Biochemist: The target is a bacterial Gfo/Idh/MocA family protein, possibly just one domain: MEKIKVGIIGTGFIGPTHIEAIRRLGFVEVYALAGSSQDLAEEKAAKLGIQNAYGDYREMLKNKEIQVVHNCTPNHLHFEINRDIILAGKLPLMKD

The starting binder is an antibody Fv, with heavy (HC) and light (LC) chains each numbered sequentially: VH: EVQLQQSGAELVKPGASVKLSCTASGFLIFEHVMHWVKQRPEQGLEWIGRILLYDDLIKYDPKFQGKATITADTSSNSAYLQLSSLTSEDTAVYYCSRSNDFGGLDYWGQGTLVTVSA VL: DIQMTQSPSSLSASLGGKVTITCKASQDISRKLAWYQHKPGKGPRLLIHYSSYLQPGIPSRFSGSGSGRDYSFSISNLEPEDIATYYCLQSFRSNTFGGGTKLEIK

Folding the sequences together gives this model.
């Protein structure tokens, strides 16, 4: 059974513990990370063992392999970003 | 309320080093990307570098590689900028800032004037 | 290395008027572009981020647009408090300020 590929839209504080908790679900692959810049996203993805990094979450949303997006951004951005996730045909999950 | 309080003005001689501080209140510096920016008299803004202490991720503009050292300290909730081998070109106001999730520098310190005088 | 070309370097305009400032990046920066107001003796103030997102507390007479390499920033209904230098900043890879635009109001 193929794992569900998850993209994360995050701030600078997503850590190994959070990623490990997602991976322990067993049916989920943490496939992509979108950060505030391309180089920061690449550096953080490398440390977290995430194969795909994006400096712009909208570019991540174009990746058809991603089915679910975990929105870890501040509350005032949630509606705009979650709308974009839904319009991209993906399921938004929020950190709280 | 988020605030960034910077250390006071410095008057230093060429060839010396200086270490500037930026203390945060209202948030934990450990979890945020902190930046340093230079503004020379009559000149524009220049980005120096950034640190994300949580992940130990530090990056400098190539122009400041070897000139600037950025560090941060959880116990004091402060970021630091050290400038070495000072010359007159280092005379400037230095700002610290915090970035938001889109790379915008949304909170700024008041600036620290460094004057390098022979 | 991403270079930012900001135009014009200076502007003079009348109260109540409109000005437009542009920034061109040397490569696609995926809308990772912000606009700042800088007044002497103060730290810069973030006005707009992600090309067009107005920062909370900033008046709607400030606006931004653009994508790819080409970005613009406008101030409508100019007020005396708008006398400042304005900068763009790309944050896609590293960070690079534009050269700045000094705005005077006559």
């Amino acid at each position: 059974m193929e794992k569900i590929k998850v993209g994360i839209i995050g701030t600078g504080f997503i850590g190994p513990t959070h990623i490990e908790a997602i991976r322990r679900l067993g049916f989920v692959e943490v496939y992509a990370l979108a950060g505030s810049s391309q180089d920061l996203a690449e550096e953080k993805a490398a440390k977290l063992g995430i194969q795909n990094a994006y400096g712009d979450y909208r570019e991540m949303l174009k990746n058809k392999e991603i089915q679910v997006v975990h929105n870890c951004t501040p509350n005032h951005l949630h509606f705009e970003i979650n709308r974009d996730i839904i319009l991209a045909g993906k399921l938004p999950l929020m950190k709280d | 309320e988020v605030q960034l309080q910077q250390s006071g003005a410095e008057l230093v001689k060429p060839g010396a080093s200086v270490k500037l501080s930026c203390t945060a209140s209202g948030f934990l510096i450990f979890e945020h990307v902190m930046h340093w920016v230079k503004q020379r008299p009559e000149q524009g803004l220049e980005w120096i570098g950034r640190i994300l202490l949580y992940d130990d991720l530090i990056k400098y503009d190539p122009k400041f590689q070897g000139k600037a050292t950025i560090t941060a300290d959880t116990s004091s909730n402060s970021a630091y900028l050290q400038l070495s081998s000072l010359t007159s070109e280092d005379t400037a106001v230095y700002y610290c800032s915090r970035s938001n999730d889109f790379g915008g520098l949304d909170y700024w310190g008041q600036g620290t004037l460094v004057t390098v005088s022979a | 290395d991403i270079q930012m070309t900001q135009s014009p370097s200076s502007l003079s305009a009348s109260l109540g008027g409109k000005v437009t400032i542009t920034c061109k990046a040397s490569q696609d920066i995926s809308r990772k572009l912000a606009w700042y107001q800088h007044k002497p003796g103060k730290g810069p103030r973030l006005l707009i981020h992600y090309s067009s997102y107005l920062q909370p507390g900033i008046p709607s007479r400030f606006s931004g647009s653009g994508s790819g390499r080409d970005y613009s920033f406008s101030i409508s209904n100019l007020e005396p408090e708008d006398i400042a230098t304005y900068y763009c900043l790309q944050s896609f890879r590293s960070n690079t300020f534009g050269g700045g635009t000094k705005l005077e109001i006559k």

What is the site like?

Structural biologist: It spans a glycine-rich loop around F13, a helix bearing many charges from Q38 to K47, and neighboring surface around R58 and L77. Binder residues carry HC or LC; residues without a chain label are the target's. Every structure and effect on binding here comes from computation, not experiment.

Biochemist: Does LC F92W compromise recognition of the target?

Structural biologist: No, predicted recognition improves. This CDR-L3 position keeps its backbone hydrogen bond and packing with Q38, and the larger ring also reaches G55, plausibly exploiting the room beside a glycine. Elsewhere, LC R31 no longer sits near the like-charged R58, and HC L52 loses contact with G12. This variant becomes the baseline.

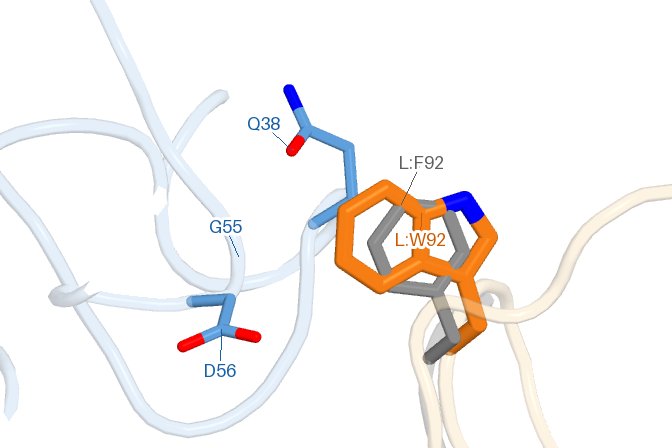
LC F92W beside Q38, G55 and D56, with the old side chain gray, the new one orange and target residues blue. These views use one predicted model apiece and draw its polar contacts as dashes; the text follows the consensus of the predictions, so the two can differ.

Biochemist: Would HC E31D be worth keeping for binding purposes?

Structural biologist: Not especially; predicted binding barely changes. The shorter CDR-H1 acid still lies against F13 and adds G12, without evident benefit. The baseline stays.

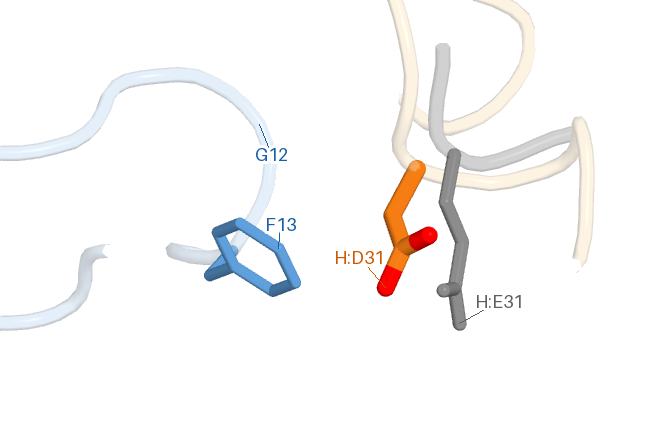
HC E31D beside target G12 and F13.

Biochemist: Does HC D101S + LC R93N leave affinity intact?

Structural biologist: No, predicted affinity drops. In CDR-H3, serine only grazes P74 and L77, where aspartate packs. In CDR-L3, neutral asparagine rests against D39, giving up arginine's Q38 contact and E42 salt bridge. Either loss could be responsible, and neither mutation is kept.

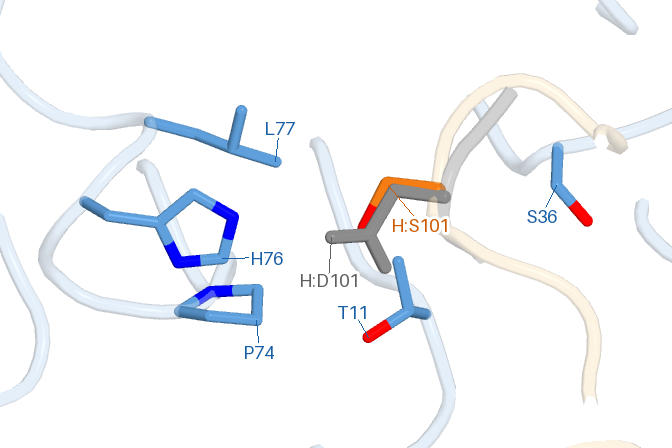
HC D101S with target T11, S36, P74, H76 and L77.

Biochemist: Does HC Y54F + LC Y53R make the binder stick better?

Structural biologist: Yes, modelled binding improves, and both join the baseline. Removing the CDR-H2 hydroxyl preserves packing against I14 and G15. In CDR-L2, arginine trades a hydrogen bond to R58 for a salt bridge with E80. That attraction may outweigh repulsion from nearby R58, though neither mutation is tested alone.

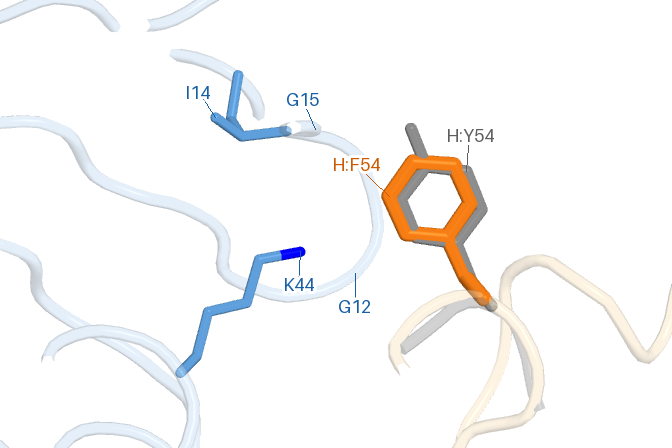
HC Y54F with target G12, I14, G15 and K44.

Biochemist: Is recognition compromised by HC F30E?

Structural biologist: No, it is predicted to be unaffected. Neither the ring nor the acid makes a lasting target contact from this CDR-H1 position. The baseline is unchanged.

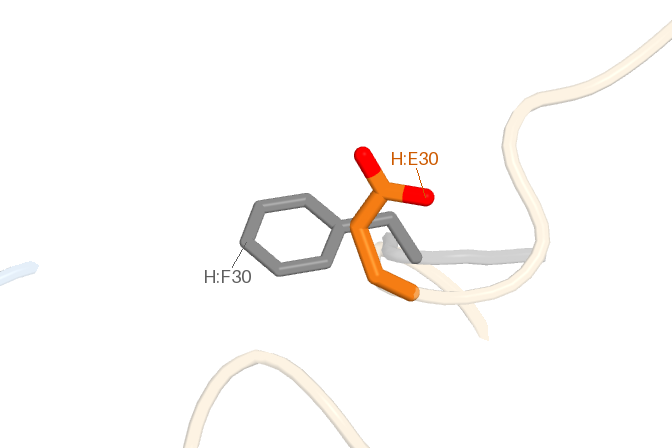
HC F30E, with no target residue close enough to draw.

Biochemist: If HC L52F + LC Y50M + LC S91E were adopted, would it be worth keeping?

Structural biologist: No, computed binding declines. Methionine in CDR-L2 contacts Y57 and R58 but loses tyrosine's hydrogen bond and packing with D56, a plausible cost. LC E91, like the serine, only brushes S36 and S37, so it adds a charge with no obvious partner. HC D101 also loses L77. The gains, including HC F52 against T11 and G12 and a salt bridge from LC R31 to E59, apparently cannot compensate.

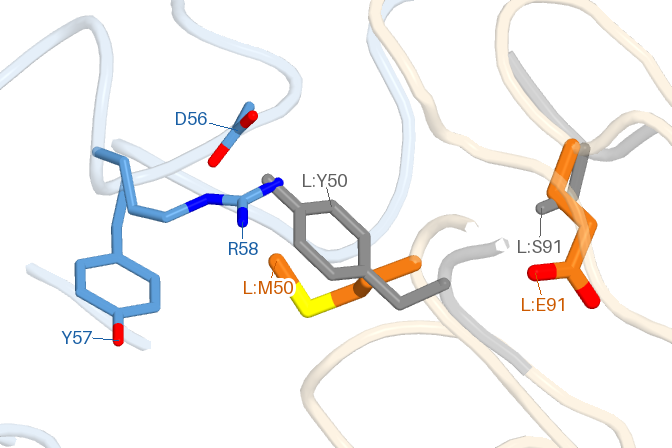
LC Y50M + LC S91E with target D56, Y57 and R58.

Biochemist: Does affinity survive HC D56S?

Structural biologist: Yes, it is expected to remain intact. Both residues merely skim K47 from CDR-H2, suggesting that this negative charge contributes little. The baseline keeps aspartate.

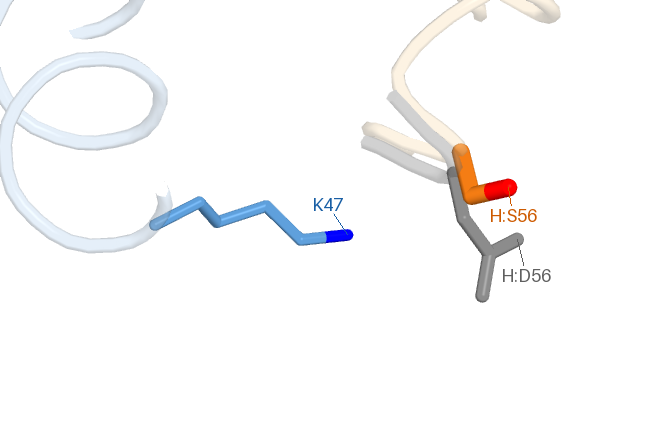
HC D56S near target K47.

Biochemist: Does HC L57W + HC F102L give a better grip?

Structural biologist: No, predicted binding is far worse, so both are discarded. In CDR-H2, HC L57 lies along L40, E43, K44 and K47. Tryptophan gains D39 and a hydrogen bond to E43 but loses both lysines, while HC R50 loses its E43 salt bridge and HC K59 its D39 packing. The bulk may disturb the fit along this helix. However, the CDR-H3 mutation also gives up L77, so the blame cannot be separated.

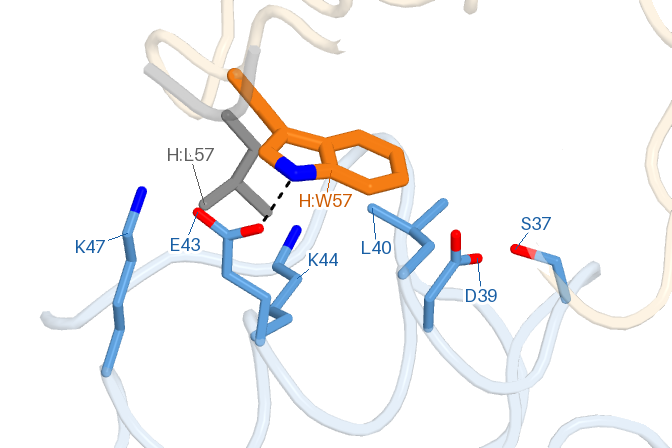
HC L57W with target D39, L40, E43, K44 and K47.

Biochemist: Does LC R53F + LC W92E + LC R93Y compromise recognition?

Structural biologist: Yes, severely, according to the prediction. Replacing the arginines removes the salt bridges to E80 and E42. LC E92 makes additional hydrogen bonds to the Q38 and D39 backbone but loses G55, and LC K32 and LC Y50 stop packing against D56. Removing two positive charges and adding a negative one probably suits these acidic surroundings poorly. The baseline stands.

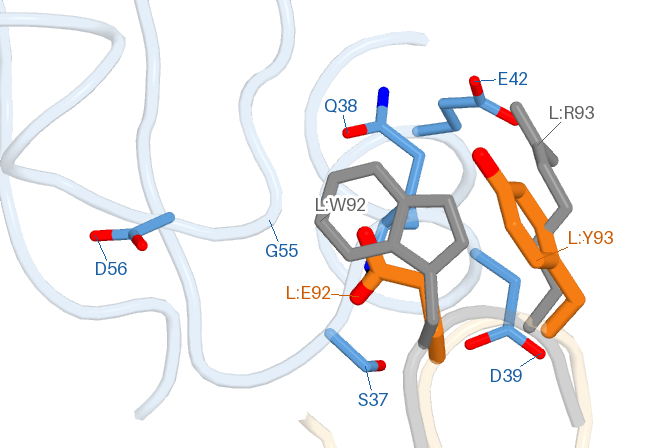
LC W92E + LC R93Y with target Q38, D39, E42, G55 and D56.

Biochemist: Would HC L53Q + HC F54I be worth adopting?

Structural biologist: Not especially; modelled binding hardly moves, and neither is kept. HC position 53 has no stable contact either way. Isoleucine loses the ring's packing against I14 and G15 and only grazes G12, which suggests that this packing is dispensable.

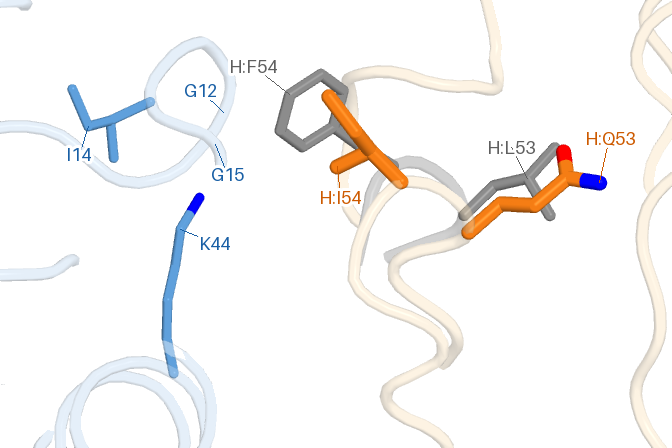
HC L53Q + HC F54I with target G12, I14, G15 and K44.

Biochemist: Does HC D101F + HC F102T + LC S94G leave affinity where it is?

Structural biologist: No, predicted affinity actually increases, and all three enter the baseline. Where HC D101 meets P74 and L77, phenylalanine reaches I9, G35, Y57, T73, L77 and I81, a largely nonpolar patch suited to an aromatic ring. HC T102 relinquishes L77 and just brushes S36, while LC G94 preserves the backbone hydrogen bond to D39. The new packing is a tempting explanation, but no single mutation is isolated.

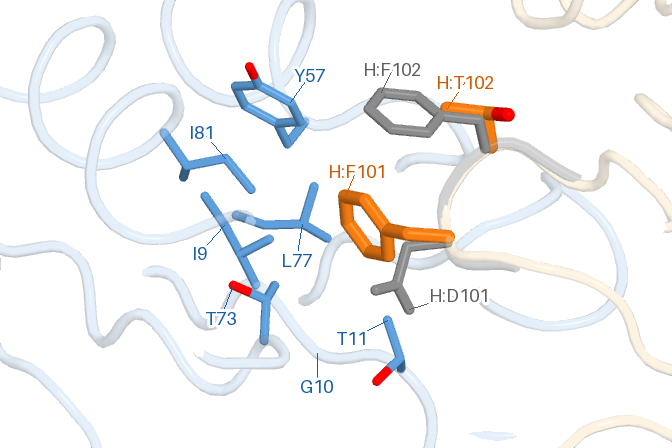
HC D101F + HC F102T with target I9, Y57, T73, L77 and I81.

Biochemist: Does the binder hold on better with HC F54L + LC Y50R + LC R93N?

Structural biologist: No, it is predicted to bind worse, so the baseline stays. Leucine retains only G12 from the ring's span of G12 to G15. LC R50 replaces the D56 hydrogen bond with a salt bridge but brings positive charge beside R58. LC N93 again forfeits Q38 and E42. Any of these could contribute.

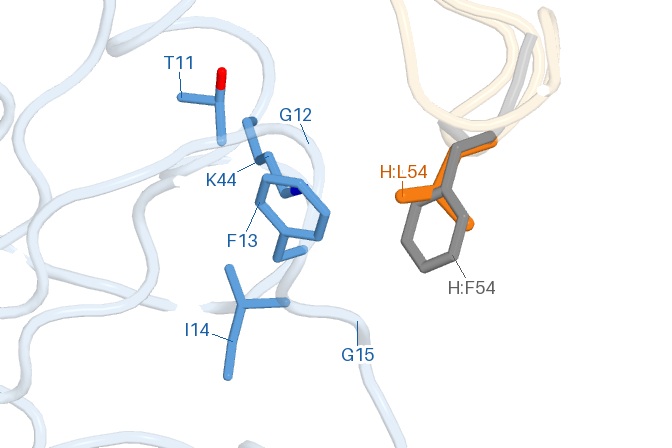
HC F54L with target G12, F13, I14 and G15.

Biochemist: Does HC S99A + HC G104A + LC L54S impair recognition?

Structural biologist: No, computed recognition is about the same. These CDR-H3 and CDR-L2 positions have no persistent target contact before or after, though HC F101 loses G35. None is carried forward.

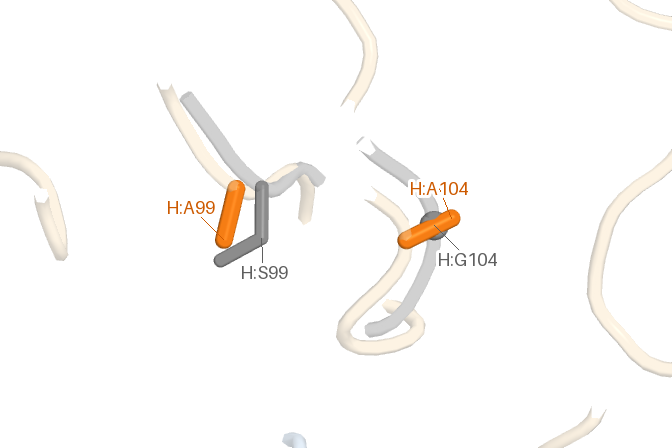
HC S99A + HC G104A, with no target residue near enough to show.

Biochemist: Is HC V33I worth keeping?

Structural biologist: Not particularly; predicted binding is little changed. Both branched side chains meet L40 from CDR-H1. HC L52 now contacts L40 too, but valine seems sufficient and stays.

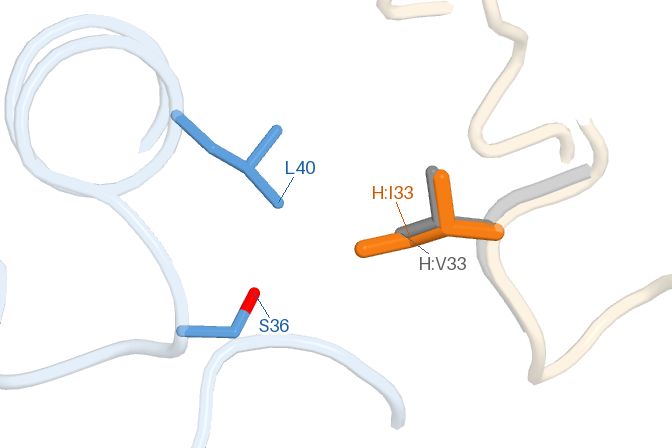
HC V33I beside target S36 and L40.

Biochemist: Is affinity preserved with HC F30E + LC R31Y?

Structural biologist: Yes, modelled affinity is intact. Neither position, in CDR-H1 or CDR-L1, steadily engages the target with either residue. The baseline remains.

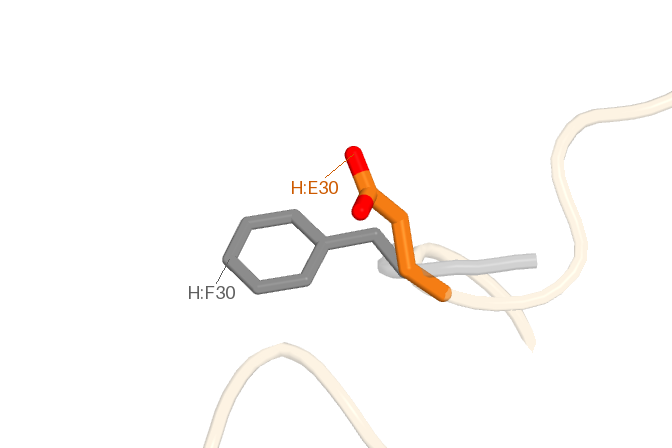
HC F30E, with no target residue within drawing range.

Biochemist: Does HC F101D + LC G94K make the binder stick better?

Structural biologist: No, predicted binding stays roughly level, and neither is adopted. Aspartate keeps only L77 from the ring's broad patch. LC K94 retains the backbone hydrogen bond to D39, and HC K59 switches its salt bridge from D39 to E43. The contacts do not explain why losing so much packing costs so little. Perhaps the added lysine compensates, or the ring matters less than it appears to.

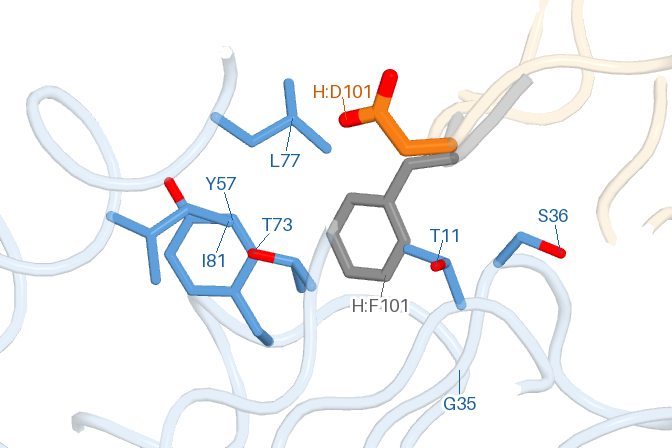
HC F101D with target G35, Y57, T73, L77 and I81.

Biochemist: Which design is best overall?

Structural biologist: The one carrying HC Y54F + HC D101F + HC F102T + LC Y53R + LC F92W + LC S94G. It is predicted to bind far better than the start, with a confidently modelled interface. Its sequence is: VH: EVQLQQSGAELVKPGASVKLSCTASGFLIFEHVMHWVKQRPEQGLEWIGRILLFDDLIKYDPKFQGKATITADTSSNSAYLQLSSLTSEDTAVYYCSRSNFTGGLDYWGQGTLVTVSA VL: DIQMTQSPSSLSASLGGKVTITCKASQDISRKLAWYQHKPGKGPRLLIHYSSRLQPGIPSRFSGSGSGRDYSFSISNLEPEDIATYYCLQSWRGNTFGGGTKLEIK

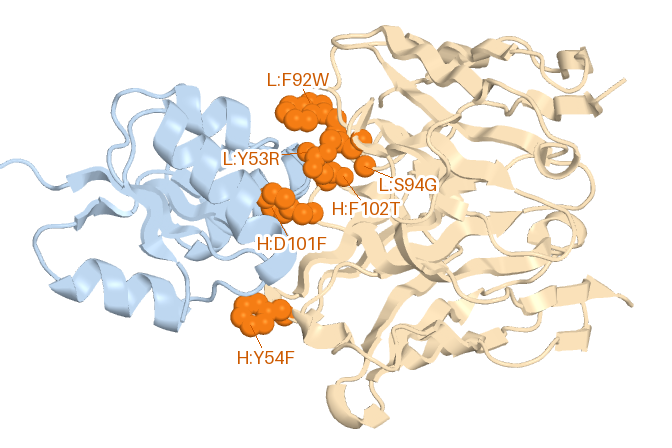
The final complex, with the target pale blue, the binder pale orange and side chains that differ from the start as orange spheres.

Biochemist: What does this target want from a binder?

Structural biologist: The predictions favor positive side chains facing its acids: LC R93 at E42, LC R53 at E80, and HC R50 and HC K59 around D39 and E43. Those HC residues are never varied, nor is HC D55, which pairs with K44, so their value is inferred from contacts.

They also favor tryptophan at LC 92 against Q38 and G55, the only gain traced to a single mutation, along with tyrosine at LC 50 for D56 and leucine at HC 57 along the helix. Phenylalanine at HC 101 fits the nonpolar patch alongside a small HC 102, but neither that ring nor the one at HC 54 appears indispensable. LC 94 bonds through its backbone and accepts varied side chains.

The predictions discourage replacing LC R93 or LC Y50, enlarging HC L57, and putting acids at LC 91 or 92, although each warning comes from combined mutations. Changing residues with little target contact offers no clear predicted gain.